A loop tryptophan is the most distinctive residue of this site on THO complex subunit 6 (THO6) from Arabidopsis thaliana, the target of a 119-residue nanobody. All structures and outcomes here are computed, with none measured in the laboratory.

Target: MYGDATNWNEDEYRESILKEREIETRTVFRTAWAPPARISNPDAFVVASSDGTLAFHSLNSLVSQSASFGYSKGQDVMVAEPERVVRAHEGPAYDVKFYGEDEDALLLSCGDDGRVRGWKWREFAESDVSLHLKENHLKPLLELINPQHKGPWGALSPMPEINAMSVDPQSGSVFTAAGDSCAYCWDVESGKIKMTFKGHSDYLHTVVSRSSASQILTGSEDGTARIWDCKTGKCVKVIGSQDKKSRLRVSSMALDGSESWLVCGQGKNLALWNLPASECVQTIPIPAHVQDVMFDEKQILTVGAEPLLRRFDLNGALLSQIHCAPCSVFSISLHPAGVVAVGGYGGIVDVISQFGSHLCTFRSSSL

Starting nanobody: DVQLVESGGGLVQAGGSLRLSCAASGFTFSRYAMYWGRQAPGKGREWVSGISYKGSRTYYADSVKGRFTISRDNAKNTLYLQMNNLKPEDTALYYCARWKYGDYEFDYWGQGTQVTVSS

The two are predicted to dock like this:
């Protein structure tokens, strides 16, 4: 009469529960605000997650939902239903960008499957059209596929992932940072590679276009950042420290509006460069590994492997520090109206007003 | 020095199973895609299976797809190949190899472990 009780294995049950939580645990790798056609009303943004999905959320809907959950009392993070969800990638979705600035913009995503996929933003965001359709069946308008390379013994290379994208608004080119140590410039209309940027010795984390100089900048696991001439594909400068600590990956980069100031996140440091002078002006130590950076005018926003959004001036002075709901934060998205979305571990997104107050905190639901 | 040491080979009946291991040392294992290859007597080397550096993507030659499973434990610096439903044509010396990006080749491989499948 002991069969059920005596056959119970607590360790197997515990491992089963832990495995389910690990499978269900998600990371938001990137958020992006919808095209700035609504500068005065930051209504919509997209969340790219480790499960390969893109989720559209309306800020107004989220704020309404969050009010009923009572954030101010330490309640659990609410699970929000997106307005639209698609499975964009096999494996994680690492980045999203908008190609174009109006209602005809494309929503671009890239991920671990080595693809860029593009959607008409209007069709992706049309909630009343989606009432009869399964959102995960919305077909992309565009697909760019990284090259695989032949190897020995009949092998093909691993499919290189795409870790980041940059869109140059002047040329309309899309640039990708790939896991095969290369960056690529794509002709969006033909889907063909226009230029290959080869020289890094390890995979790329980030790419930033510098339209004023017809350049791109890349940051790599090899510990360097590089500046490339878009017309020739040649590396014109290697940026970064030459000491032993420069071997830490360059995880994120951003240019200010003038494209004269570059901030690099490398390990537990921010390095601030003045590009005309080719000079590192400031190094700002950060207690945790830097995972994203950006400029807000002449101020630097940064997030990393800690639950904090930090703001610095160009002299390295800490201007503000805001606690974020994700324990590790991978993405900063700044709307021109000053509203910030951050996303990270647990599938958690935190939306912060221009004044530093929390507008909502949510966990994006999975498919 | 980079070292790759294969183990787990042996003699097995057709339809049987074996699990190969590859112990890696001398480099940061978690940074590299890894492959299994094999060489049957009198034949050239051929690839068998590959795995990305995080283990998130796996690749299989058509001849082993559905029967073999590649995996890795980055905490233990170990690559694995679970071989099920073995056939006599799987008889070979099995190597683990490190993929080198940039040159698109294997820059290191082990001495190999012999797998012999009897009918």
């Amino acid at each position: 009469m002991y069969g059920d009780a005596t056959n119970w294995n607590e360790d197997e049950y515990r491992e089963s529960i832990l495995k389910e939580r690990e499978i269900e645990t998600r990371t938001v790798f990137r958020t992006a605000w919808a095209p700035p056609a609504r500068i005065s009303n930051p209504d919509a943004f997209v969340v790219a997650s480790s499960d390969g999905t893109l989720a559209f959320h309306s800020l107004n809907s989220l704020v309404s939902q969050s009010a009923s959950f009572g954030y101010s009392k330490g309640q659990d993070v609410m699970v929000a239903e997106p307005e639209r969800v698609v499975r964009a990638h096999e494996g994680p979705a690492y980045d999203v960008k908008f190609y174009g600035e109006d209602e005809d913009a494309l929503l671009l995503s890239c991920g671990d499957d080595g693809r860029v996929r593009g959607w008409k933003w209007r069709e992706f965001a049309e909630s009343d059209v989606s009432l009869h359709l399964k959102e995960n069946h919305l077909k992309p308008l565009l697909e760019l596929i990284n090259p695989q390379h032949k190897g020995p013994w009949g092998a093909l290379s691993p499919m290189p992932e795409i870790n980041a994208m940059s869109v140059d608004p002047q040329s309309g080119s899309v640039f990708t940072a790939a896991g095969d140590s290369c960056a690529y410039c794509w002709d969006v209309e033909s889907g063909k590679i226009k230029m290959t940027f080869k020289g890094h010795s390890d995979y790329l984390h980030t790419v930033v276009s510098r339209s004023s100089a017809s350049q791109i900048l890349t940051g790599s696991e090899d510990g360097t950042a590089r500046i490339w001439d878009c017309k020739t594909g040649k590396c014109v400068k290697v940026i970064g420290s030459q000491d032993k600590k420069s071997r830490l990956r360059v995880s994120s980069m951003a240019l200010d509006g003038s494209e004269s100031w570059l901030v690099c996140g490398q390990g537990k440091n921010l390095a601030l460069w003045n590009l005309p002078a080719s000079e590192c002006v400031q190094t700002i130590p950060i207690p945790a590994h830097v995972q994203d950076v950006m400029f807000d005018e002449k101020q630097i926003l940064t997030v990393g492997a800690e639950p904090l959004l930090r703001r610095f001036d160009l002299n390295g002075a800490l201007l503000s520090q805001i606690h974020c709901a994700p324990c590790s934060v991978f993405s900063i998205s700044l709307h021109p109206a000053g509203v910030v979305a951050v996303g990270g571990y647990g599938g958690i997104v935190d939306v912060i007003s221009q004044f530093g107050s929390h507008l909502c905190t949510f966990r994006s639901s999975s498919l | 020095d980079v070292q790759l040491v294969e183990s787990g080979g042996g003699l097995v009946q057709a339809g049987g199973s074996l699990r190969l291991s590859c112990a890696a040392s001398g480099f940061t294992f978690s940074r590299y895609a890894m492959y299994w290859g094999r060489q049957a007597p009198g034949k050239g080397r051929e690839w068998v299976s590959g795995i990305s550096y995080k283990g998130s993507r796996t690749y299989y030659a058509d001849s082993v797809k559905g029967r073999f499973t590649i995996s890795r434990d980055n905490a233990k610096n170990t690559l694995y190949l679970q071989m099920n439903n073995l056939k006599p044509e799987d008889t070979a010396l099995y190597y683990c190899a490190r993929w080198k990006y940039g040159d698109y080749e294997f820059d290191y491989w082990g001495q190999g472990t012999q797998v012999t499948v009897s009918s």

Numbering is sequential along each chain, without an antibody scheme. The target tryptophan, W153, initially sits among binder R45, W47, A97, F106 and W109. Nearby, target P158 meets binder A33, Y35, Y59 and W99.

## Round 1: Y53N/R57N/Y104L

With Y53N/R57N/Y104L, the nanobody is predicted to bind worse than the start. In CDR2, N53 gives up the tyrosine's packing against target E161 and Y203, while N57 gains a hydrogen bond to the target's D113 backbone. In CDR3, L104 still meets target H149 but cannot hydrogen bond to it. The losses apparently outweigh the gains.

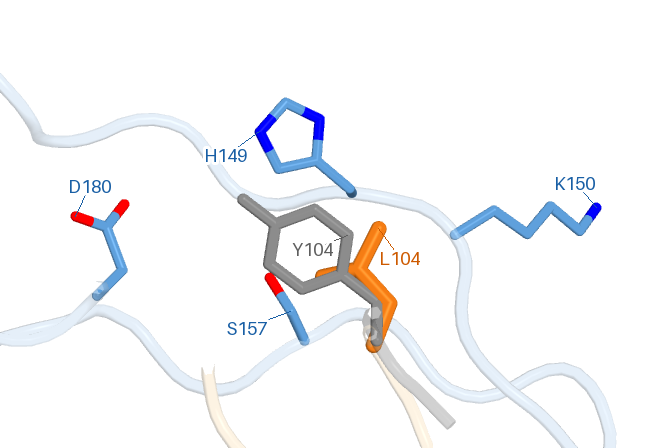
Y104L near target H149 and D180, with the old side chain gray, the new one orange and target residues blue. In every panel, a dashed line is a polar contact in that particular model; the text follows the consensus of the predictions, so the two can differ.

## Round 2: R31H/R57H/Y104Q

R31H/R57H/Y104Q probably reduces predicted binding, so the start remains the running best. CDR1 loses the salt bridge from R31 to target E221. New hydrogen bonds, from H57 to target D112 and from Q104 to the target's D180 backbone, seem not to compensate.

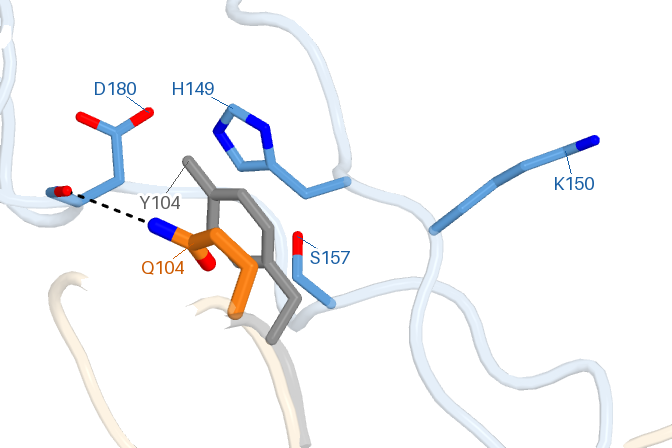
Y104Q beside target H149, K150, S157 and D180.

## Round 3: K54S/K100S/Y101K

The modelled interface improves with K54S/K100S/Y101K, which becomes the running best. In CDR3, Y101 rested against target D180, whereas K101 forms a salt bridge with target D202. Neither removed lysine had a lasting target contact, so the new charge pair is the likeliest explanation, although its effect is not isolated.

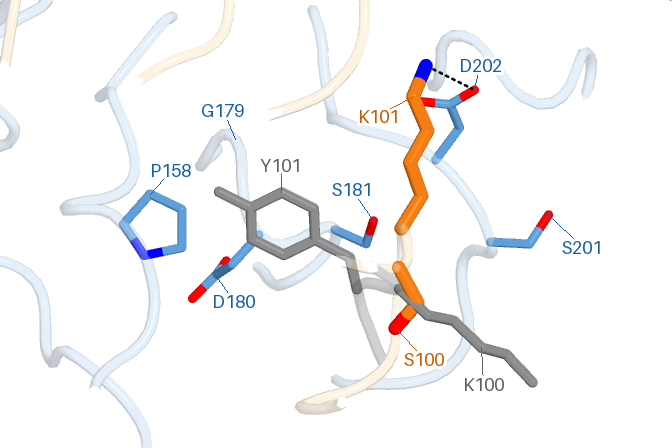
Y101K and K100S near target D180, S201 and D202.

## Round 4: K101R

Predicted binding is essentially unchanged by K101R, and lysine stays. Arginine preserves the salt bridge to target D202 and also lies against target Y203. Either long, positive side chain appears to suit this acidic partner.

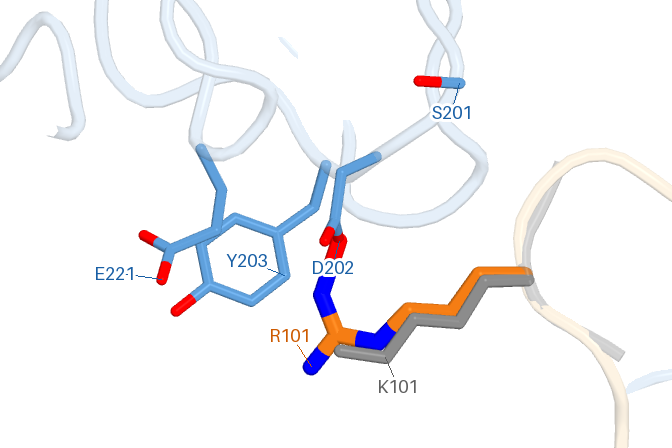
K101R with target S201, D202, Y203 and E221.

## Round 5: S56N/E105H

S56N/E105H is about as likely to bind as the running best, by the model, and is not kept. In CDR2, N56 loses the serine's hydrogen bond to target D112, while H105 in CDR3 contacts target P152 as the glutamate did. Elsewhere, hydrogen bonds gained by binder Y53 and Y104 may offset salt bridges lost by R31 and K101.

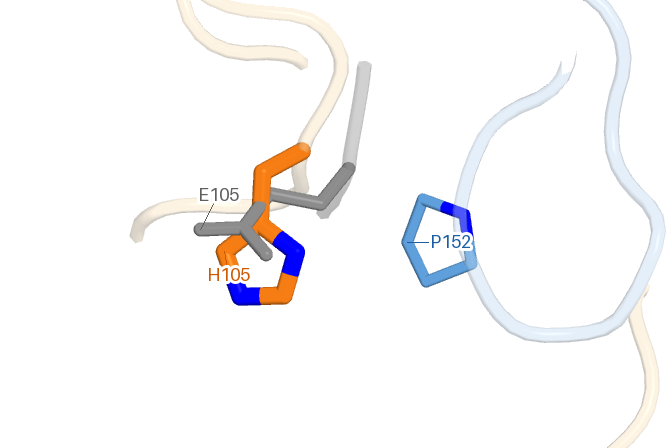
E105H next to target P152.

## Round 6: A33H

A33H alone brings a predicted loss and is set aside. This CDR1 position contacts target P158 before and after, but binder W99 loses its packing against target P152 and P158. The larger side chain may disturb the tryptophan's fit in this design.

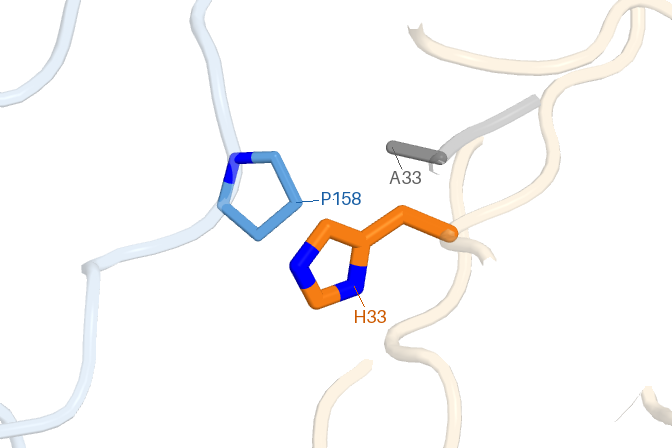
A33H next to target P158.

## Round 7: S52K

S52K gives a slight predicted gain and is carried forward. The CDR2 serine made no stable target contact. Lysine reaches target D112 and E161 with salt bridges and hydrogen bonds to the target backbone at D112 and M159. Its length and charge plausibly suit this acidic patch, though the benefit is modest.

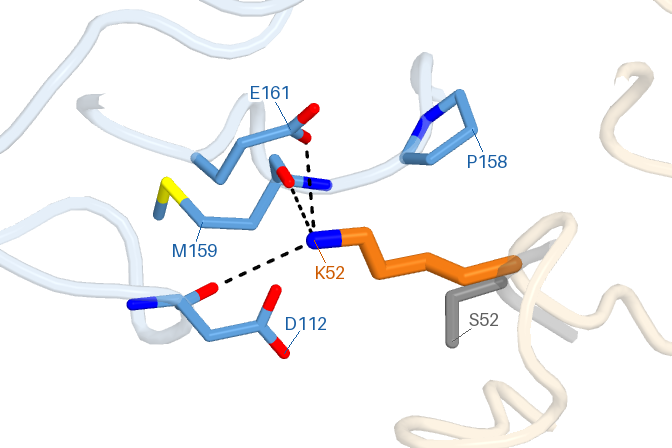
S52K among target D112, P158, M159 and E161.

## Round 8: R31F/Y53N/Y104K

The modelled interface deteriorates sharply with R31F/Y53N/Y104K, which is dropped. F31 cannot replace the arginine's salt bridges to target D202 and E221, and N53 only grazes target E161, to which the tyrosine was hydrogen bonded. K104 adds a hydrogen bond to the target's D180 backbone, but binder K101 loses its salt bridge. Poorer pairing with the target's acidic residues is a likely cause.

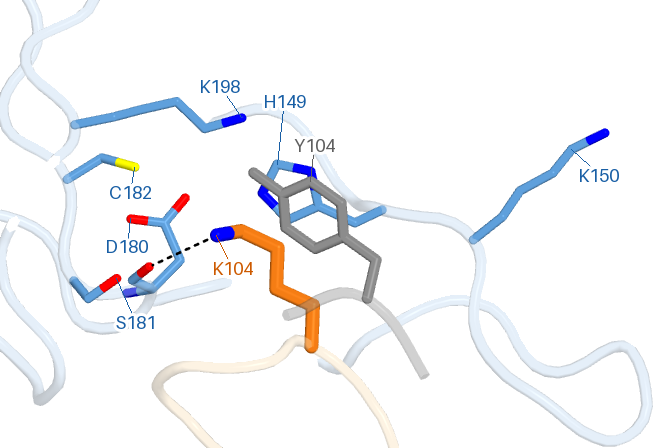
Y104K near target H149, D180 and K198.

## Round 9: A33Y/K52S

By the model, A33Y/K52S is less likely to bind, and the running best stands. Returning to serine removes the salt bridges to target D112 and E161. Y33 keeps the alanine's contact with target P158, while binder W99 loses its own. Either mutation could contribute.

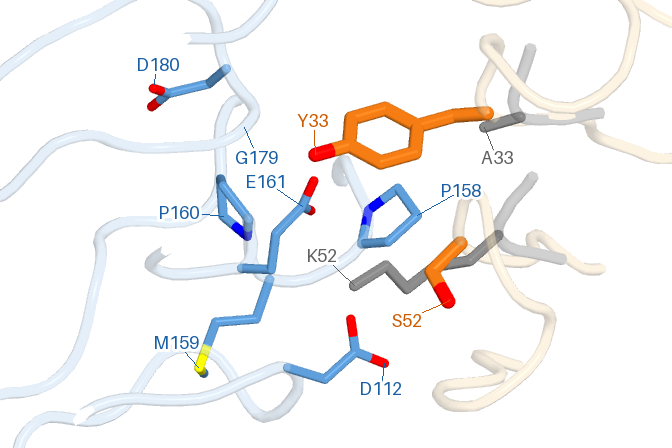
K52S and A33Y with target D112, P158 and E161.

## Round 10: A33H/K101H/F106Y

A33H/K101H/F106Y reduces predicted binding and is not retained. H101 hydrogen bonds to target D202 in place of the lysine's salt bridge, possibly a poor trade because histidine is mostly neutral. H33 and Y106 keep their predecessors' contacts, but binder A97 parts from target W153, and binder W99 from target P158.

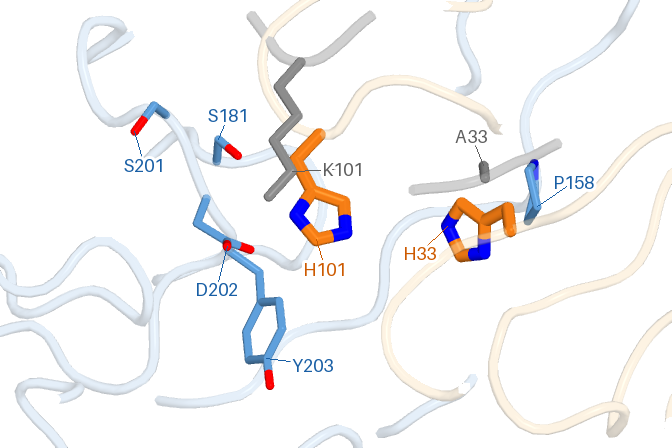
K101H and A33H with target P158, S181, D202 and Y203.

## Round 11: A33H/K52S/S100H

A large predicted loss follows A33H/K52S/S100H, leaving the running best in place. S52 again forfeits the salt bridges to target D112 and E161, which probably contributes. H33 stays against target P158, and position 100, previously without a stable contact, merely brushes target S201.

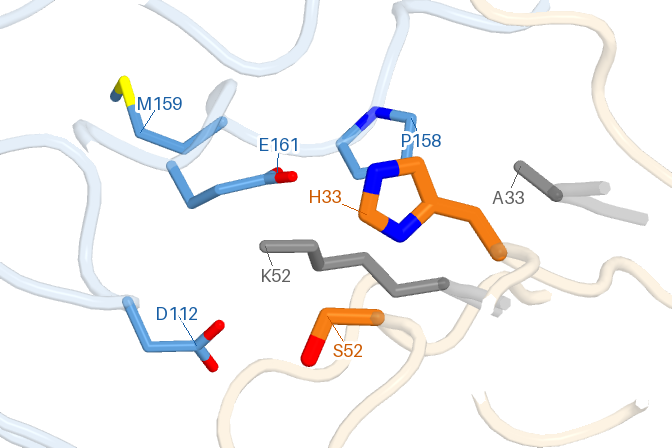
K52S and A33H near target D112, P158, M159 and E161.

## Round 12: G26E/A33H/E105T

G26E/A33H/E105T is predicted to bind slightly better and becomes the running best. Binder position 26 has no lasting target contact before or after, H33 still meets target P158, and T105 still meets target P152. The contacts do not explain the gain. Since A33H alone was unfavorable earlier, its effect may depend on the surrounding sequence or be offset by the other mutations.

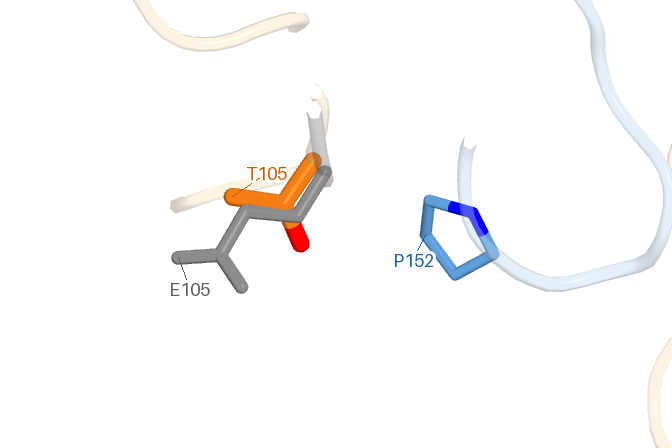
E105T beside target P152.

## Round 13: W99S/G102W

W99S/G102W makes binding far less likely, by the model, and is discarded. Previously, binder W99 lay against target G151 and S157, and the backbone of binder G102 hydrogen bonded to target K198. The mutant cannot be placed reliably on the target, so its contacts are unknown. Removing an aromatic surface and replacing a flexible glycine are both plausible causes.

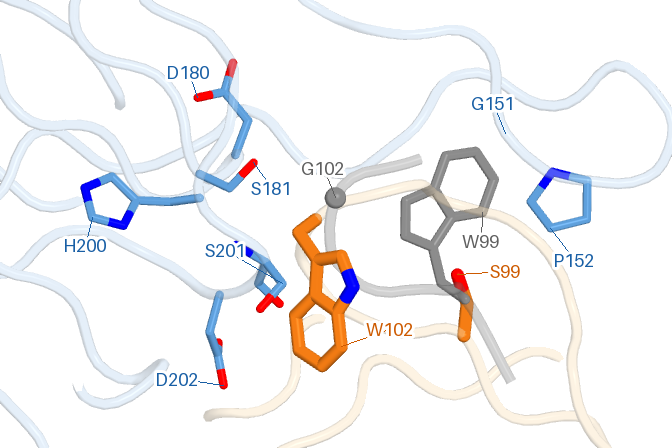
G102W and W99S with target G151, P152, D180 and D202.

## Round 14: W99L/F106V

Predicted binding is greatly reduced by W99L/F106V, which is not kept. L99 contacts target P158 instead of G151 and S157, while V106 retains target P152 and W153 but loses A155. The nanobody shifts, and its W47 loses contact with target G154. The smaller side chains may support this target loop less well than the aromatic rings.

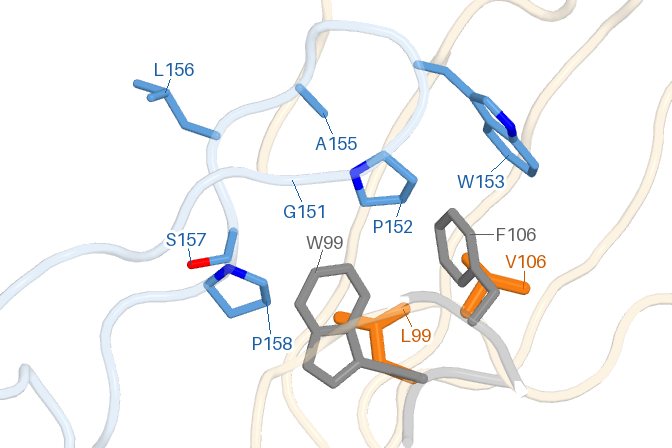
F106V and W99L along the target loop from G151 to P158.

## The resulting design

The best design overall comes from round 12 and carries G26E/A33H/S52K/K54S/K100S/Y101K/E105T. It is predicted to bind far better than the start, with moderate confidence in the modelled interface.

Final nanobody: DVQLVESGGGLVQAGGSLRLSCAASEFTFSRYHMYWGRQAPGKGREWVSGIKYSGSRTYYADSVKGRFTISRDNAKNTLYLQMNNLKPEDTALYYCARWSKGDYTFDYWGQGTQVTVSS

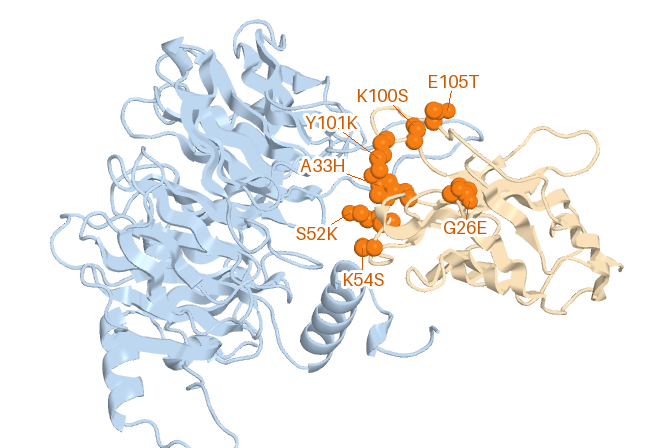
The final complex, with the target pale blue, the binder pale orange and side chains that differ from the start as orange spheres.

The predictions favor an aromatic surface around the target's G151 to P158 loop. Binder W47, F106 and W109 surround target W153, binder Y35 and Y59 meet target P158, and binder W99 covers target G151 and S157. Of these, only W99 and F106 were mutated, always alongside other changes.

Around that core, the predictions favor long, positive binder side chains facing acidic residues: lysine at 52 for target D112 and E161, lysine or arginine at 101 for target D202, and arginine at 31 for target E221. They also favor keeping binder Y53 beside target E161, though the evidence for positions 31 and 53 comes only from combined mutations. By the model, the combinations to avoid are those that remove these charge pairs, shrink the aromatics at 99 and 106, or put a bulky residue in place of G102.